User: The target is Protein yippee-like, from Eumetazoa.

Target sequence: MGRIFLDHIGGSRLFSCAACDTILTNRSELISTRFTGATGRAFLFNRVVNLSYRYDVQDRVMLTGRHMVRDVSCKNCDAKLGWIYEFATEDNQRYKEGRVILERALVTESDGIDEHMGDD

Starting nanobody, with both chains numbered sequentially: QVQLQESGGGLVQAGGSLRLSCAASGRTSGIFVMGWFRQAPGKEREFVAAVRLSDGITYYADSVKGRFTISRDNAKNTVFLQMNSLKPEDTAVYYCAGAARYSGPGSYYIEHYWGKGTQVTVSS

Backbone model:
């Protein structure tokens, strides 16, 4: 990687890239833990930072219908992390559009500011 | 922002054809998919067809495959739905739908757009 600008996200119980520890999101952005990816359990987040979005849009047929997604990777180290939902063919699934899945095995959960007062 | 405007709805006899148009205006450079949903009275809104604007790949609901064709005119930011062999069960309000991606807080986000709808009525 060349020089990159990483965004900062606050909060407690942070999620980071398991490969390089780049901070991605926090527990307050977590919408659901009831998803599944290639590595097992996956988490749906409202907002995630420090991602690279792959150009290729994939058509995935899921139990809830057909979705268009793009894979996402860590902006710092390019490790694959999950996908973003861009379009859903079922109206009741369109709430996922614009939201990001991170696979549990590919991220590390860590404490946030609220649990370590002296870490700043 | 993006505005979507449908046209071409109306009354047609079973077996007939209609062509719907949806024109996108405003900040259209971020739009990556456009398509159609429909809603009949008392039913949930359902997907009909979509086209990916980067490469023209199309998607259809099973109920319309072989009868409906989605197409686009990139010069005018317009998509069309050619509806052939219409059946009474195709009667619905047809909504143009689209999605655009923009850069913003958290890298990227998707915005969804809906038209106001156009009525299609298929009489037997």
């Amino acid at each position: 990687m060349g020089r990159i600008f990483l965004d900062h996200i606050g909060g407690s119980r942070l999620f980071s890239c398991a490969a390089c520890d780049t901070i991605l999101t926090n527990r307050s952005e977590l919408i659901s833990t009831r998803f599944t990816g290639a590595t097992g359990r996956a988490f749906l987040f409202n907002r995630v930072v420090n991602l690279s979005y792959r150009y290729d849009v994939q058509d995935r047929v899921m139990l809830t219908g057909r979705h268009m997604v793009r894979d996402v990777s860590c902006k710092n180290c390019d490790a694959k992390l999950g996908w973003i939902y861009e379009f859903a063919t079922e109206d009741n699934q369109r709430y996922k559009e614009g939201r990001v899945i991170l696979e549990r095995a590919l991220v590390t959960e860590s404490d946030g500011i609220d649990e370590h007062m002296g870490d700043d | 922002q993006v505005q979507l405007q449908e046209s071409g709805g109306g009354l047609v006899q079973a077996g007939g054809s209609l062509r719907l148009s949806c024109a996108a205006s405003g900040r259209t450079s971020g739009i990556f998919v456009m398509g159609w949903f429909r809603q009949a009275p008392g039913k949930e809104r359902e997907f009909v067809a979509a086209v990916r604007l980067s490469d023209g790949i199309t998607y259809y609901a099973d109920s319309v495959k072989g009868r409906f064709t989605i197409s686009r005119d990139n010069a005018k930011n317009t998509v069309f739905l050619q509806m052939n062999s219409l059946k009474p069960e195709d009667t619905a309000v047809y909504y143009c739908a689209g999605a655009a991606r923009y850069s913003g807080p958290g890298s990227y986000y998707i915005e969804h757009y809906w038209g106001k709808g156009t009525q299609v009525t298929v009489s037997s």

Model: All structures and binding effects here are inferred by computation rather than observed.

User: Does Ala99Val, in the binder's CDR3, improve affinity? The starting design has no reliable pose, so Ala99 has no assignable contacts.

Model: Yes, predicted affinity improves greatly, and this design becomes the template. The binder now adopts a definite pose, with Val99 against the target's Phe87. The branched side chain probably supplies a hydrophobic surface that alanine is too small to offer.

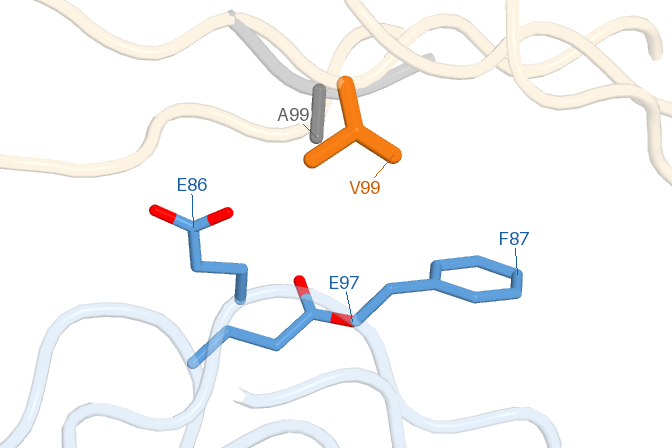
Ala99Val near the target's Glu86, Phe87 and Glu97, with the old side chain gray, the new one orange and target residues blue. Here and below, any dashes link polar atoms that lie close in one sampled model; the description keeps to bonds found in a majority of the models.

User: What is the expected outcome of Val33Ile in CDR1? Val33 rests against the target's Met68 and Phe87.

Model: Binding is predicted to diminish, so the template stays. Ile33 keeps both contacts, but the binder's Phe37 trades the target's Phe87 for Arg94. The extra carbon may disturb an already snug fit.

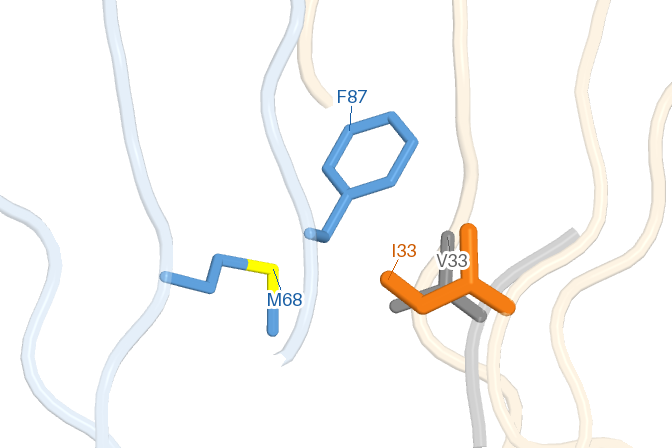
Val33Ile beside the target's Met68 and Phe87.

User: Does Tyr108Met weaken the interaction? This CDR3 tyrosine lies against the target's Tyr53 and Ile84 and hydrogen-bonds to Arg70 and Glu86.

Model: Yes, the predicted interaction weakens, and Tyr108 stays. Methionine keeps the hydrophobic contacts but, lacking a hydroxyl, loses both hydrogen bonds, which likely explains the drop. The binder's Ile110 also loses its contact with the target's Glu86.

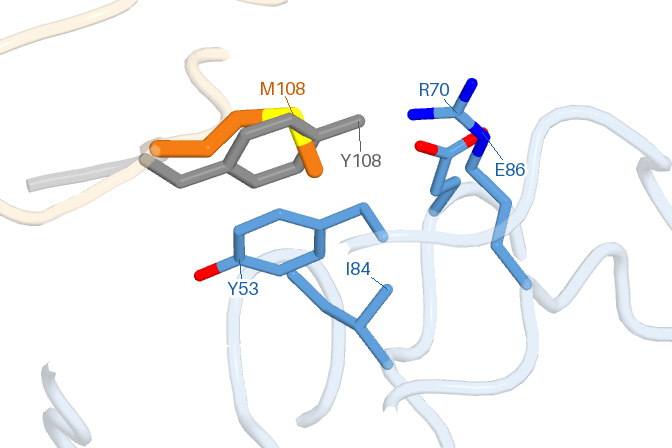
Tyr108Met among the target's Tyr53, Arg70, Ile84 and Glu86.

User: What would you expect from Tyr59Val with Gly106Gln? The binder's Tyr59, in CDR2, hydrogen-bonds to the target's Asp59 and sits against that residue, Arg66 and Met68. Gly106, in CDR3, just grazes the target's Asp7.

Model: Expect much weaker binding, with no dependable pose, so neither edit is kept. Valine lacks tyrosine's reach and hydroxyl, and glutamine adds bulk while restricting the backbone. Either could be responsible.

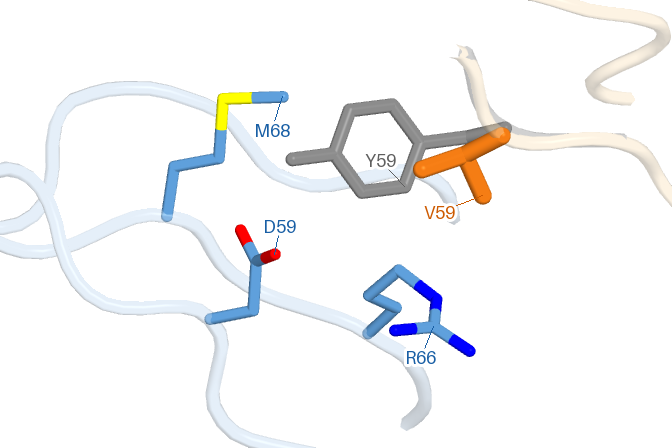
Tyr59Val, overlaid on the template's pose, near the target's Asp59, Arg66 and Met68.

User: If Tyr59Asn were the only difference from the template, replacing the ring that meets those same three residues, would binding remain the same?

Model: No, predicted binding falls sharply and the pose becomes uncertain, so Tyr59 stays. Asparagine can form hydrogen bonds, but is probably too short to reach the target's Asp59 while covering Arg66 and Met68.

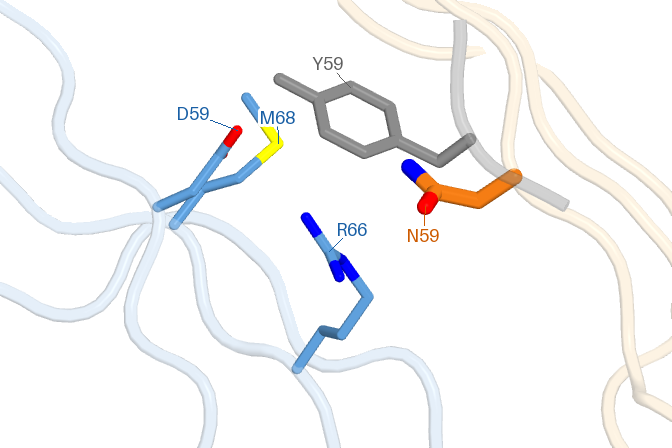
Tyr59Asn near the target's Asp59, Arg66 and Met68.

User: Is Ser107Thr an upgrade? This CDR3 serine makes no consistent contact with the target.

Model: Yes, it is a predicted upgrade and joins the template. Thr107 has no lasting contact either, though the binder's Phe37 gains one with the target's Arg94. Threonine's branching might steady the loop next to Tyr108, but the contacts don't establish a cause.

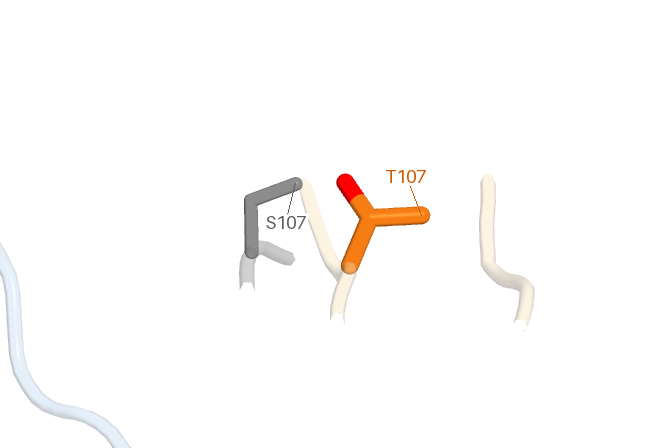
Ser107Thr, with no target residue near enough to draw.

User: Can you tell me whether Val33Asp improves affinity? It replaces the valine touching the target's Met68 and Phe87.

Model: No, predicted affinity drops steeply, no clear pose emerges, and the edit is discarded. Burying a carboxylate against two nonpolar side chains would strip away its water with little compensation.

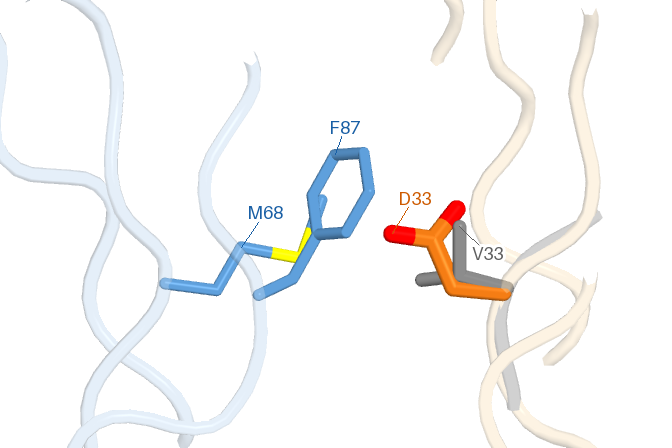
Val33Asp, overlaid on the template's pose, beside the target's Met68 and Phe87.

User: What outcome is expected for His112Tyr in CDR3? His112 contacts the target's Phe87 and Arg94, and hydrogen-bonds to Arg94 and Glu97.

Model: Predicted binding is about the same, so the template keeps histidine. Tyr112 lies against Arg94 and Glu97 and retains the hydrogen bond to Glu97, but loses the one to Arg94 and the Phe87 contact. Elsewhere, the binder's Arg45 loses its salt bridge to the target's Asp91, while the binder's Phe47 gains a backbone hydrogen bond there. Such gains and losses may cancel.

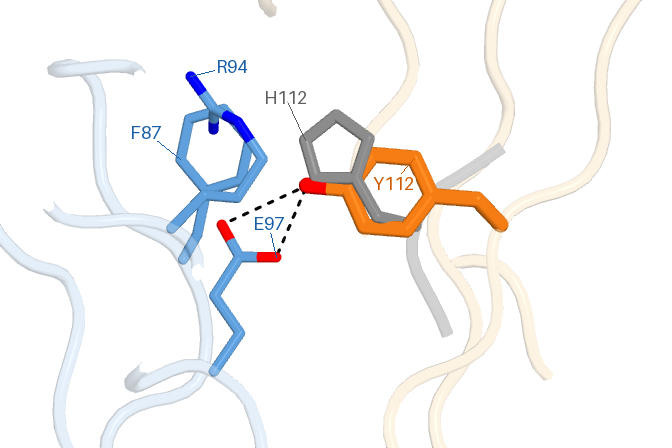
His112Tyr beside the target's Phe87, Arg94 and Glu97.

User: Do Val33Ile and Tyr59Trp together weaken the interaction? Val33 touches the target's Met68 and Phe87, and Tyr59 meets Asp59, Arg66 and Met68.

Model: Yes, it is predicted to weaken greatly, with no trustworthy pose, and neither edit is kept. Both enlarge side chains next to Met68, so crowding is plausible, and tryptophan lacks the hydroxyl. Isoleucine alone was already unfavorable, so tryptophan's share is unclear.

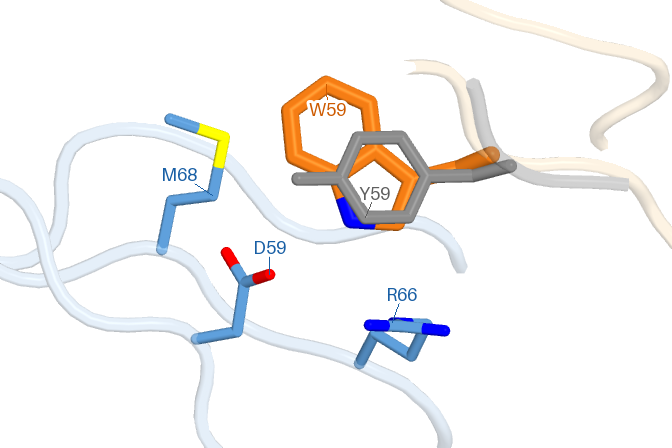
Tyr59Trp near the target's Asp59, Arg66 and Met68.

User: What would you expect from Phe32Arg? This CDR1 ring leans on the target's Glu86.

Model: Expect far weaker binding and an unresolved pose, so Phe32 stays. Arginine could in principle pair with Glu86, but the target's positively charged Arg70 is also nearby. The ring's shape may matter more than a complementary charge.

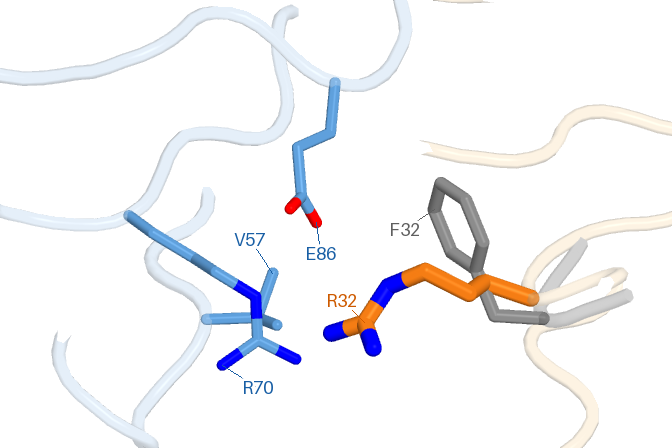
Phe32Arg, overlaid on the template's pose, near the target's Val57, Arg70 and Glu86.

User: If Val33Ile were the only edit to the present template, which carries Thr107, would binding remain the same? Val33 still meets the target's Met68 and Phe87.

Model: No, predicted binding decreases, this time by a lot, and Val33 stays. Isoleucine again touches both residues, but the binder's Phe37 loses the target's Phe87, and its Arg45 no longer packs against Asp91. A little added bulk seems to disturb contacts farther along the interface.

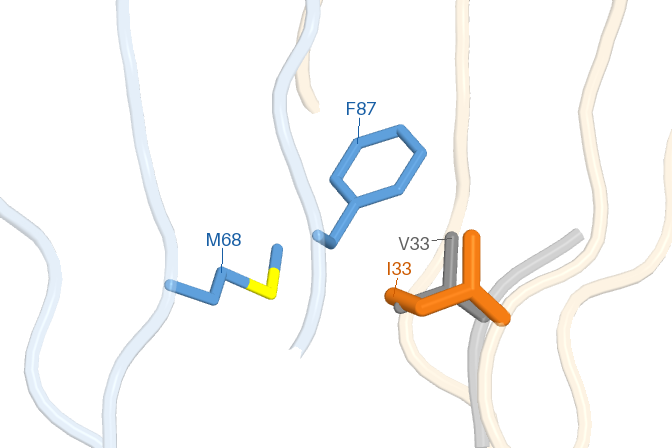
Val33Ile next to the target's Met68 and Phe87.

User: Is Phe32Leu an upgrade? It swaps the ring resting on the target's Glu86 for an aliphatic side chain.

Model: No, it is a large predicted downgrade without a settled pose, and is not kept. Hydrophobicity alone appears insufficient. Taken with the arginine result, this suggests that the flat ring matters, either against Glu86 or in shaping CDR1.

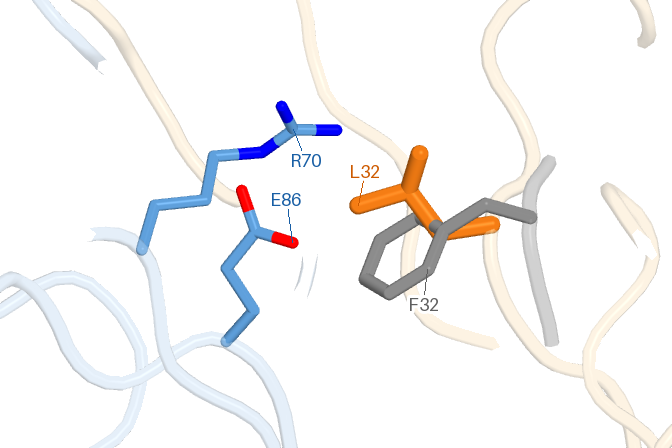
Phe32Leu near the target's Arg70 and Glu86.

User: Does Phe32Asp with Tyr59Asp improve affinity? Phe32 touches the target's Glu86, and Tyr59 engages its Asp59, Arg66 and Met68.

Model: No, predicted affinity plunges and the pose is no longer dependable, so the template stands. Each edit removes a ring and puts a negative charge near an acidic target residue. Both could hurt, but their effects can't be separated.

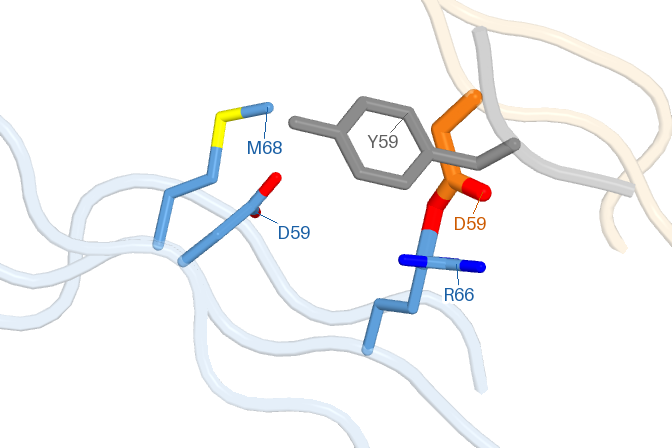
Tyr59Asp near the target's Asp59, Arg66 and Met68.

User: What is the expected outcome of Ile57Thr with His112Arg? Ile57, in CDR2, has no regular partner on the target. His112 touches the target's Phe87 and Arg94 and hydrogen-bonds to Arg94 and Glu97.

Model: Binding is predicted to improve, and both edits enter the template. Thr57 also has no regular partner. Arg112 still lies against Phe87 and Arg94, and now forms a salt bridge with Glu97 and a hydrogen bond to the backbone of Ala88. These may outweigh its like charge beside Arg94 and the loss of the binder's Phe37 contacts with Phe87 and Arg94. Neither edit appears alone, however, so the gain belongs to the pair.

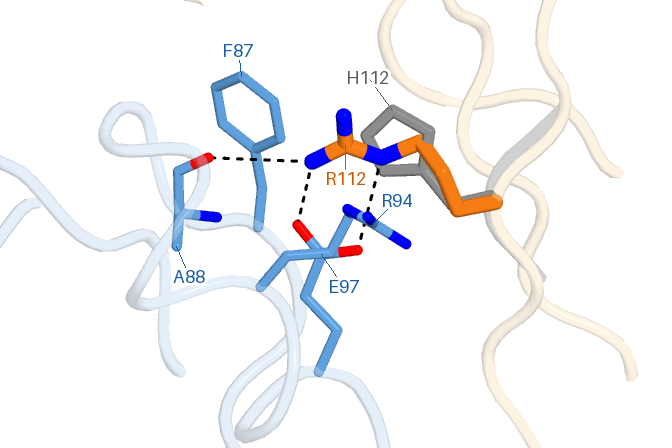
His112Arg among the target's Phe87, Ala88, Arg94 and Glu97.

User: Does Arg112Lys weaken the interaction? Arg112 holds those contacts with the target's Phe87, Ala88, Arg94 and Glu97.

Model: Yes, the predicted interaction weakens greatly, so Arg112 stays. Lysine touches Arg94 and Glu97 and hydrogen-bonds to Arg94's backbone, but loses the salt bridge, the Ala88 bond and the Phe87 contact. Charge alone seems inadequate. Histidine, tyrosine and arginine each offer a flat group and a polar bond to Glu97, whereas lysine provides neither here.

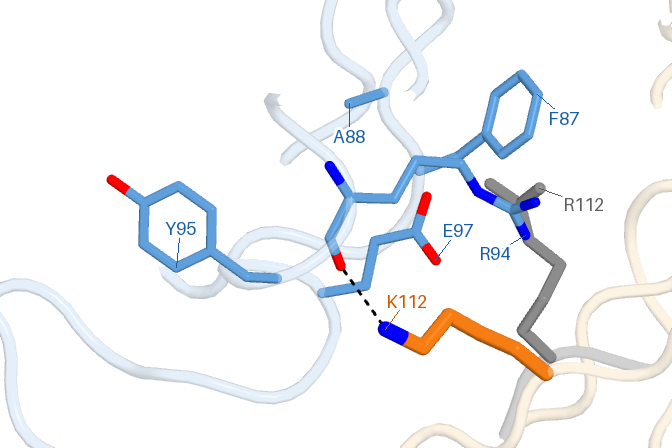
Arg112Lys near the target's Phe87, Ala88, Arg94, Tyr95 and Glu97.

User: What would you expect from Tyr59Arg? The binder's Tyr59 still hydrogen-bonds to the target's Asp59 and lies against it, Arg66 and Met68.

Model: Expect much weaker binding, so Tyr59 stays. Arginine forms a salt bridge with Asp59, but gives up the ring's packing and brings a positive charge close to Arg66. As with asparagine, polar chemistry apparently cannot replace tyrosine's fit.

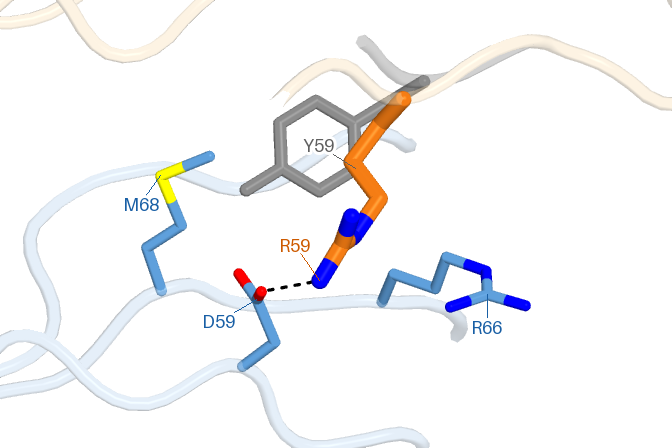
Tyr59Arg beside the target's Asp59, Arg66 and Met68.

User: Which design is best overall, and what does this target want from a binder?

Model: The best carries Ile57Thr, Ala99Val, Ser107Thr and His112Arg. It has a confidently modelled interface and is predicted to bind far better than the start.

Final sequence: QVQLQESGGGLVQAGGSLRLSCAASGRTSGIFVMGWFRQAPGKEREFVAAVRLSDGTTYYADSVKGRFTISRDNAKNTVFLQMNSLKPEDTAVYYCAGVARYSGPGTYYIERYWGKGTQVTVSS

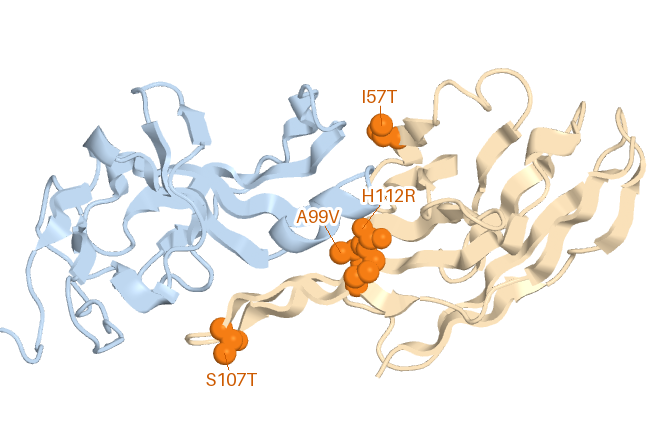
The final complex, with the target pale blue, the binder pale orange and the side chains that differ from the start as orange spheres.

The predictions favor small hydrophobic side chains around the target's Phe87, supplied by the binder's Val33, Ala50 and Val99. Valine beats alanine at position 99, and beats both isoleucine and aspartate at 33.

They also favor aromatic rings on the binder: Phe32 against Glu86, Tyr59 across Asp59, Arg66 and Met68, and Tyr108 against Tyr53 and Ile84, with hydrogen bonds to Arg70 and Glu86.

At binder position 112, a flat side chain that bonds to Glu97 seems to suit, with arginine in the best design, alongside Thr57 and Thr107, which make no lasting contact. The binder's Arg45, Arg52 and Arg101 form salt bridges with the target's Asp91, Asp59 and Glu86, respectively, though their importance is untested.

The predictions argue against added bulk or charge at position 33, lysine at 112, and giving up an interface ring, even for a new salt bridge.